Methionine is the signature residue of this site on the tail assembly chaperone, recurring along helices that also carry acidic and polar side chains. The binder designed against it was a nanobody, numbered sequentially here rather than by an antibody scheme. Every verdict on binding came from a computed assessment of a predicted interface, so neither structures nor outcomes were measured.

Target sequence: MAAKNDDLRVGYDIVFADGATRKIKPLTIRQLRSFMKVMDKMQDLDTEDTTQSMSDEDIDNMVEAAAIALSKVDKELSEDSDALEDALDLRCFGALMAASMGNDPNLDQ

Starting nanobody: QVQLQESGGGLVQPGGSLRLSCAASGSPYPPLLTGWYRQPPGKQREWVATILSSGISEYADSVKGRFAISRDNAKNTVYLQMNDLKPEDTAVYYCNAFVGIEYSWGQGTQVTVSS

Structure prediction before any mutation:
């Protein structure tokens, strides 16, 4: 008996800004490669002005990271960047990133 | 490996102020995304505020207008300025952060608002 372990992996329910709950599991290796490229882009930021609004580049990077994480969970949302922007806020984005890396977004264990 | 250290908690009277710090060590880069959470006595941990390294931030409704999150990327530190504190703000406050690809939690700092 060699059941796939995908359905048995720990996932975390995350409530998105559109009100829907989605179960987010750790990224596959393929997803991680793309995710790391997006993280590299986000780390090169000018950080001295705390009053500036989020730039289009910041929003694009957040949406791209979320799309990678959702590609196996909600493919239709992951391919619709306008809908994804409506489904994201910073609270759920932080939770999404934690769950994508295999961490409980609500607890530190 | 990245470590987060909260500080700045304590006992304060209602209406008072405290400034919490979340200092990241073990990386040359500032945190990409830092969140503050709190766990009131007998309750589950709840989200308070989040800031990106770009400075973009959001707050829970219960703290909007009273709390301000900020960062000092040169010191790899994120702050939570808490003003007009209420007894309901009593909790252990935790930060978490992404630094590089590493996701970490701090150990918490106690905030007690009591007359």
């Amino acid at each position: 008996m060699a059941a796939k372990n995908d359905d048995l992996r720990v996932g975390y329910d995350i409530v998105f800004a559109d009100g829907a709950t989605r179960k987010i599991k750790p990224l596959t290796i393929r997803q991680l490669r793309s995710f790391m490229k997006v993280m590299d882009k986000m780390q090169d930021l000018d950080t001295e002005d705390t009053t500036q609004s989020m730039s289009d580049e910041d929003i694009d990077n957040m949406v791209e990271a979320a799309a990678i994480a959702l590609s196996k969970v909600d493919k239709e949302l992951s391919e619709d960047s306008d809908a994804l922007e409506d489904a994201l806020d910073l609270r759920c984005f932080g939770a999404l990133m934690a769950a994508s890396m295999g961490n409980d977004p609500n607890l530190d264990q | 490996q990245v470590q987060l250290q909260e500080s700045g908690g304590g006992l304060v009277q209602p209406g008072g102020s405290l400034r919490l710090s979340c200092a990241a060590s073990g990386s040359p880069y500032p945190p990409l995304l830092t969140g503050w959470y709190r766990q009131p006595p007998g309750k589950q941990r709840e989200w308070v505020a989040t800031i990106l390294s770009s400075g973009i931030s959001e707050y829970a409704d219960s703290v909007k207008g009273r709390f301000a999150i900020s960062r000092d990327n040169a010191k790899n530190t994120v702050y939570l300025q808490m003003n007009d504190l209420k007894p309901e703000d009593t909790a252990v406050y935790y930060c978490n952060a992404f630094v590089g690809i590493e996701y970490s939690w701090g150990q918490g700092t106690q905030v007690t608002v009591s007359s």

Trial 1 made the CDR2 edit E58Q, which gave a better predicted binder. The glutamate had sat near the target's D89, a like charge. Glutamine kept both the hydrogen bond to the backbone of target L90 and the packing against that residue, so the gain probably came from removing repulsion. This design became the baseline.

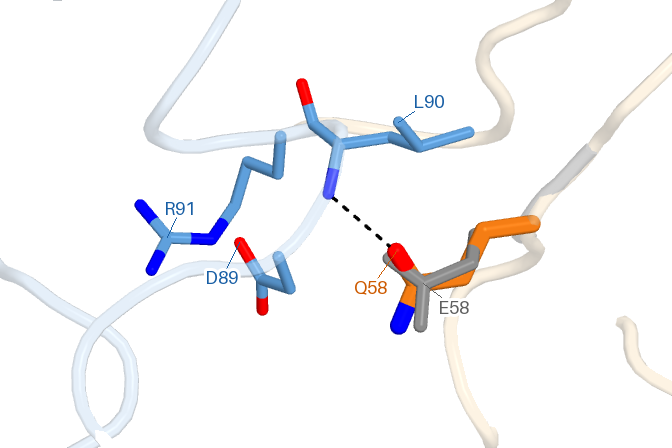
E58Q near target D89, L90 and R91, with the old side chain gray, the new one orange and target residues blue. Throughout, dashed lines are the polar contacts of just the one model drawn; the text counts only contacts that most of the models share.

Trial 2 combined L32Y, L33K and F98Y and was far inferior by the score. In the baseline, CDR1's L32 lay against target M39 and M42, its neighbor L33 against target F93 and G94, and CDR3's F98 against target M97 and M101. The variant could not be placed reliably. Hydroxyls and a charge may have suited these nonpolar surfaces poorly.

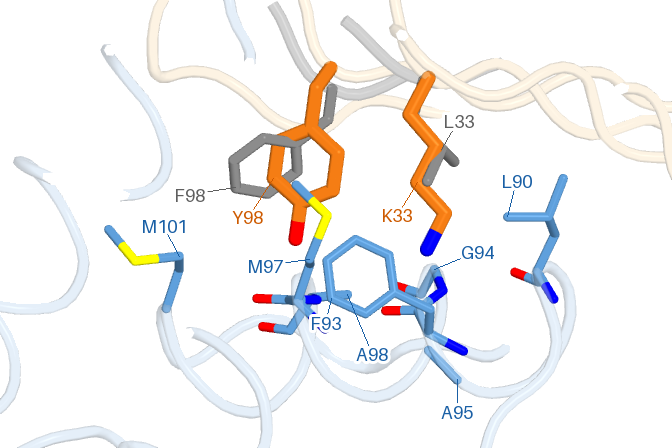
L33K and F98Y laid onto the earlier design's pose, near target F93, G94, M97 and M101.

In trial 3, L33F, T50I and F98L were strongly disfavored by the calculation, again leaving no dependable pose. CDR2's T50 had touched target L90. All the new side chains were hydrophobic, which suggests that shape mattered as well as greasiness, though no single edit could be blamed.

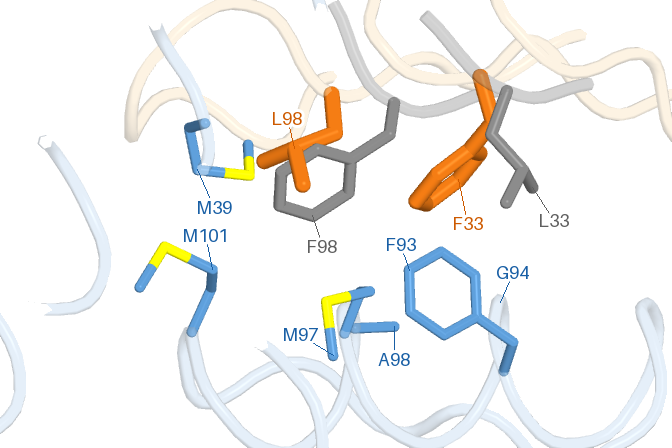
F98L and L33F beside target F93, G94, M97 and M101.

Trial 4 introduced S53K, I101F and Y103F, which together were predicted to boost binding. In CDR2, serine had only grazed target M42, whereas lysine hydrogen-bonded to the backbone of target Q43 and rested on target T47. In CDR3, F101 kept target M36 and traded target M101 for M39, while F103 kept target A98 and traded target N103 for M97.

Aromatic rings pack well against methionine, but the credit belonged to the edits jointly. The pose also shifted, bringing binder Y29 onto target Q43, binder S54 onto target D58, and binder I56 from target M54 to S55. All three edits entered the baseline.

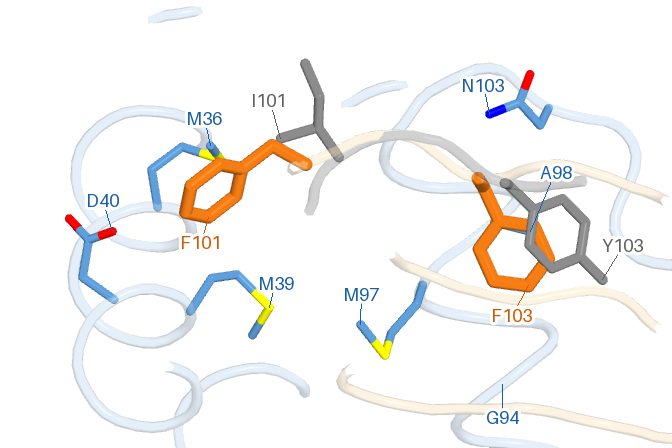
Y103F and I101F among target M36, M39, M97, A98 and N103.

With L32F, I56L and G100R, trial 5 produced a poorer predicted binder. F32 reached target F93 but left target M39 and Q43, and L56 exchanged target S55 and I59 for M54. In CDR3, arginine formed a salt bridge with target D40 where glycine had made no lasting contact. Elsewhere, binder S54 lost its packing on target D58, and binder F103 left target M97.

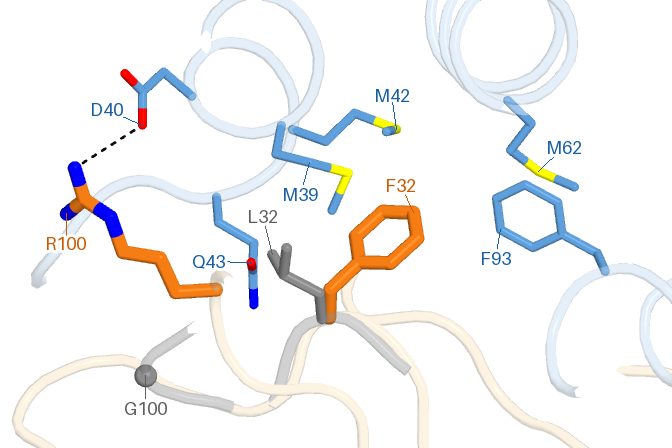
L32F and G100R near target M39, D40, M42, Q43 and F93.

Trial 6, carrying L32F, G55Y and E102D, was predicted to diminish binding greatly. F32 added target F93 and M97 but gave up Q43. CDR2's new tyrosine met target Q52, and CDR3 position 102 stayed without a stable contact. Binder Y29, K53 and S54 lost their packing on target Q43, T47 and D58, respectively, which may have outweighed the additions.

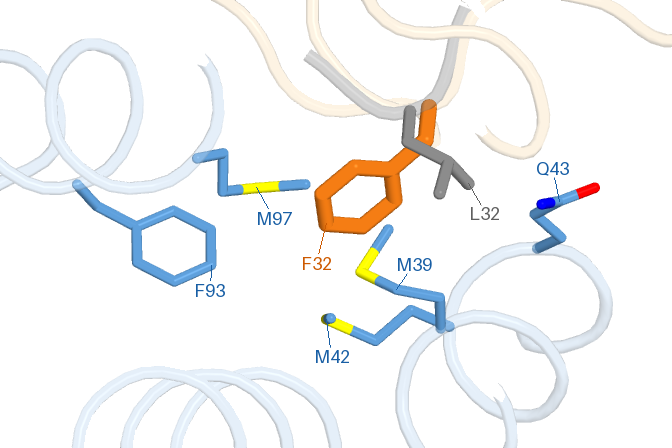
L32F among target M39, M42, Q43, F93 and M97.

The trial 7 edits, P30T, L32F and G100R, were disfavored by the calculation. In CDR1, threonine brushed target Q43 as lightly as proline had. In a shifted pose, F32 left target M39 and Q43 for D58, M62 and F93, while R100 paired with target D40 and leaned on Q43. Binder K53 lost its hold on target Q43 and T47.

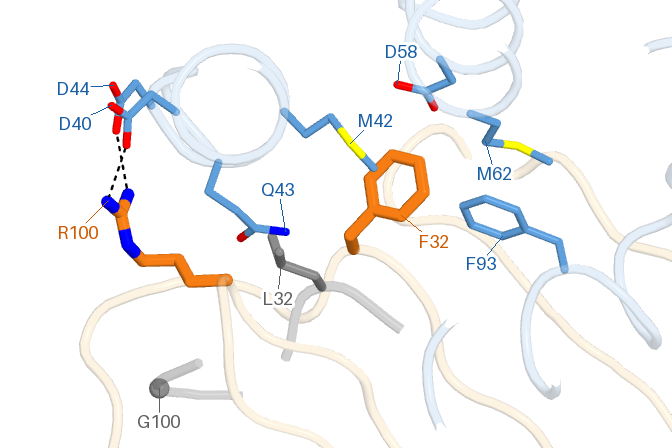
L32F and G100R with target D40, M42, Q43, D58, M62 and F93.

Trial 8 tested L32F alone, and it was inferior by the score. Leucine had spanned target M39, M42 and Q43, whereas the ring kept only M42 and gained F93. Every modelled pose with F32 lacked its contact with target Q43, suggesting that the rigid ring fitted this spot less well than branched leucine.

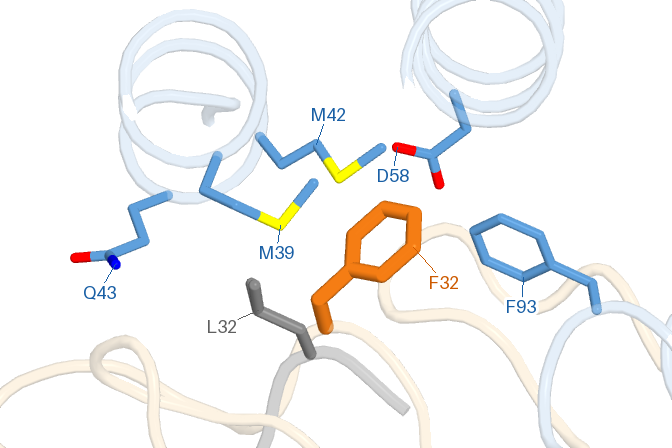
L32F beside target M39, M42, Q43 and F93.

G100R by itself, in trial 9, also made a poorer predicted binder. The salt bridge to target D40 appeared again, but binder K53 lost target Q43 and T47, and binder S54 no longer packed against target D58. That last loss accompanied every R100 variant, so the charge pair may have come at the cost of how CDR2 sat.

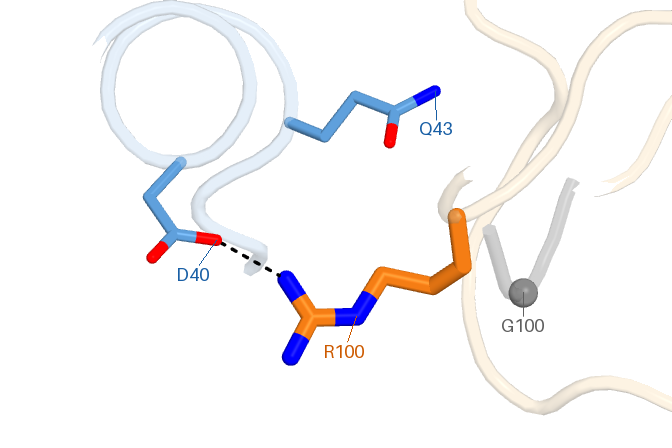
G100R near target D40 and Q43.

Trial 10 brought together Y29F, L52K and I56L, and the calculation disfavored it heavily. No trustworthy pose emerged. Y29 had lain against target Q43, L52 against target L90, and I56 against target S55 and I59. Placing a charge against L90 was a plausible cause, but it was not tested separately.

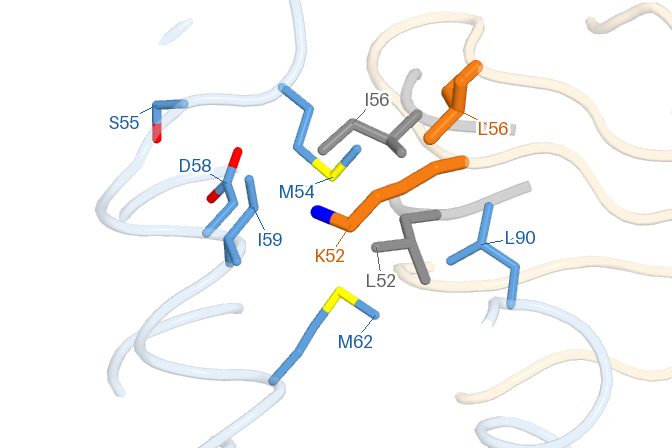
L52K and I56L near target S55, I59 and L90.

Trial 11's single edit, I56D, was predicted to diminish binding sharply. Aspartate abandoned target S55 and I59 and only skimmed L90, while binder K53 lost target Q43 and T47. A short, charged side chain probably could not replace isoleucine's nonpolar packing, particularly with the target's acidic D58 nearby.

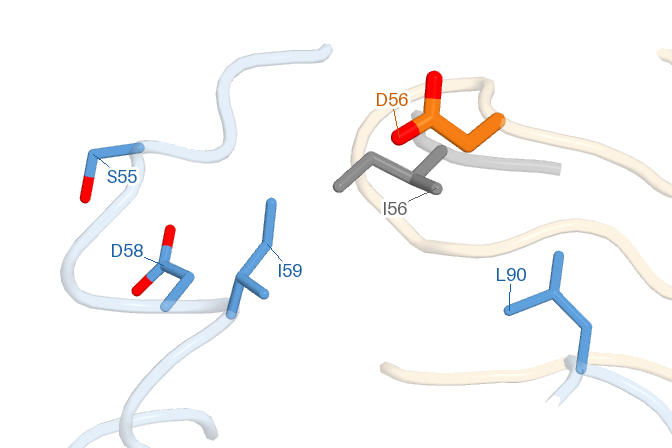
I56D beside target S55, D58, I59 and L90.

Y29T, L32N and F103T made trial 12 a far poorer predicted binder. Small polar residues replaced larger side chains that had covered target M39, M42, Q43, M97 and A98. Lost hydrophobic packing was a likely cause, but the pose was too uncertain to show it.

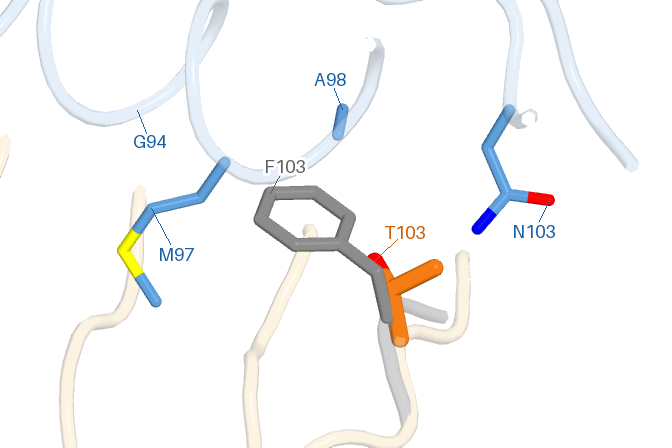
F103T near target M97, A98 and N103.

In trial 13, Y29L, L52I and F103T proved greatly inferior by the score. The pose moved, and although I52 still met target L90, L29 found no lasting replacement for tyrosine's contact with target Q43. Binder T103 left target M97 and scarcely reached target A98 and N103, suggesting that threonine was too small to stand in for the ring.

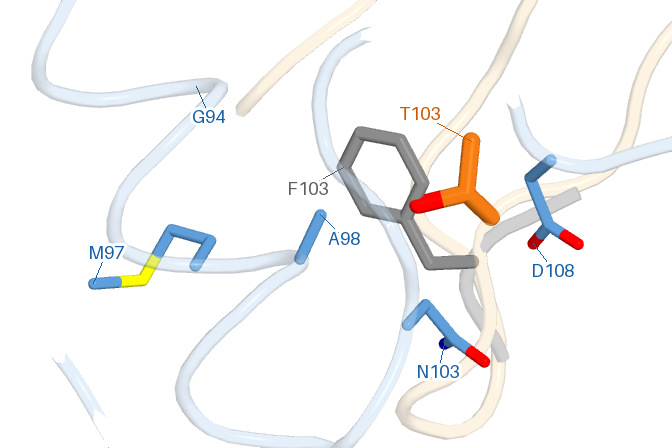
F103T beside target G94, M97, A98 and N103.

Trial 14 applied P30R, K53S and F103H and was strongly disfavored by the calculation. In a shifted pose, R30 made new hydrogen bonds to the target backbone at D44, D46 and E48. However, restoring serine at binder position 53 gave up target Q43 and T47, and H103 exchanged target M97 for N103. The added hydrogen bonds apparently did not compensate.

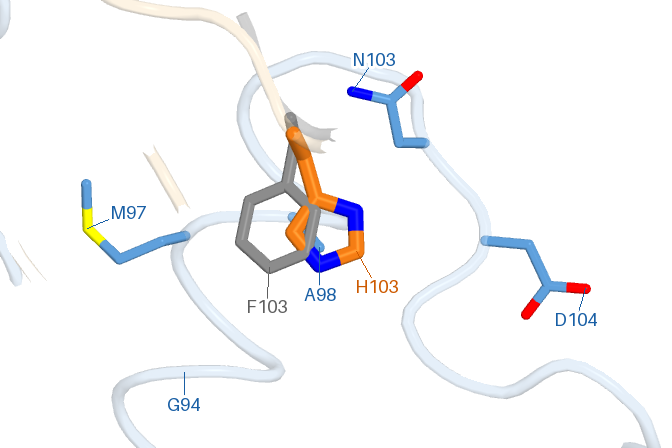
F103H near target M97, A98 and N103.

For trial 15, Y29S, S54N and F103N yielded a much poorer predicted binder. Binder S29 lost target Q43, and binder N54 kept serine's hydrogen bond to target D58 but not its packing. The asparagine at binder position 103 left target M97, as threonine and histidine had. That pattern pointed to a preference for a nonpolar ring, although position 103 was never edited alone.

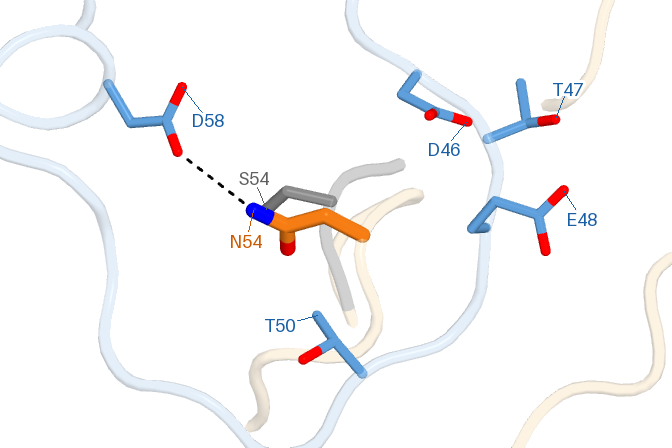
S54N near target T47 and D58.

Trial 16 made the edit T50P, which was predicted to diminish binding. Proline still touched target L90, and binder Q58 gained hydrogen bonds to target D89 and the backbone of R91. But binder L33 lost target G94, and binder F103 lost target M97. Proline's constrained backbone may have slightly reseated the nanobody.

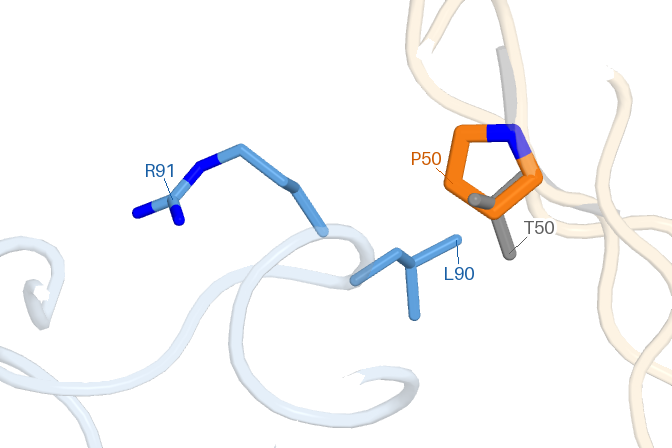
T50P beside target L90 and R91.

The best design overall was the baseline from trial 4, carrying S53K, E58Q, I101F and Y103F. It was a far better predicted binder than the start, with moderate confidence in its modelled interface.

Final nanobody: QVQLQESGGGLVQPGGSLRLSCAASGSPYPPLLTGWYRQPPGKQREWVATILKSGISQYADSVKGRFAISRDNAKNTVYLQMNDLKPEDTAVYYCNAFVGFEFSWGQGTQVTVSS

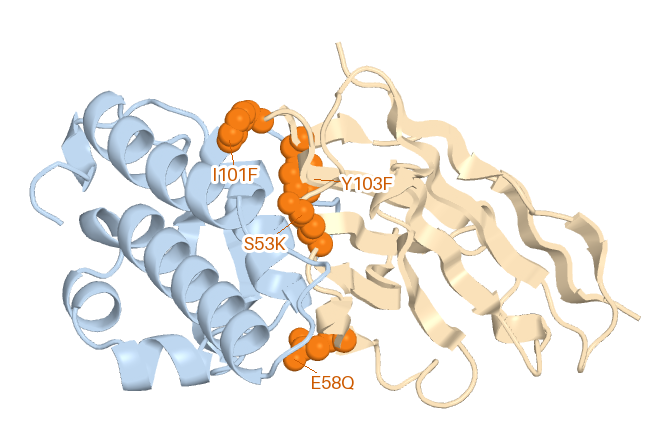
The whole final complex, with the target pale blue, the binder pale orange and side chains that differ from the start shown as orange spheres.

For this target, the predictions favor nonpolar cover over the methionine-rich helices. The best design supplied it with phenylalanines at binder positions 98, 101 and 103, over target M36, M39, M97, A98 and M101, and leucines at 32 and 33, against target M39, M42, F93 and G94. Binder T50, L52 and a neutral Q58 gathered around target L90, with framework W47 on target R91 and binder I56 on target S55 and I59. Binder Y29, K53 and S54 held the polar edge at target Q43, T47 and D58.

The predictions argue against an acid at binder position 56 or 58, phenylalanine at 32, arginine at 100 and proline at 50. On evidence from combined edits only, they also disfavor polar replacements at 103 and smaller side chains at 29. A new salt bridge or hydrogen bond did not improve predicted binding in the variants that also gave up the baseline's packing.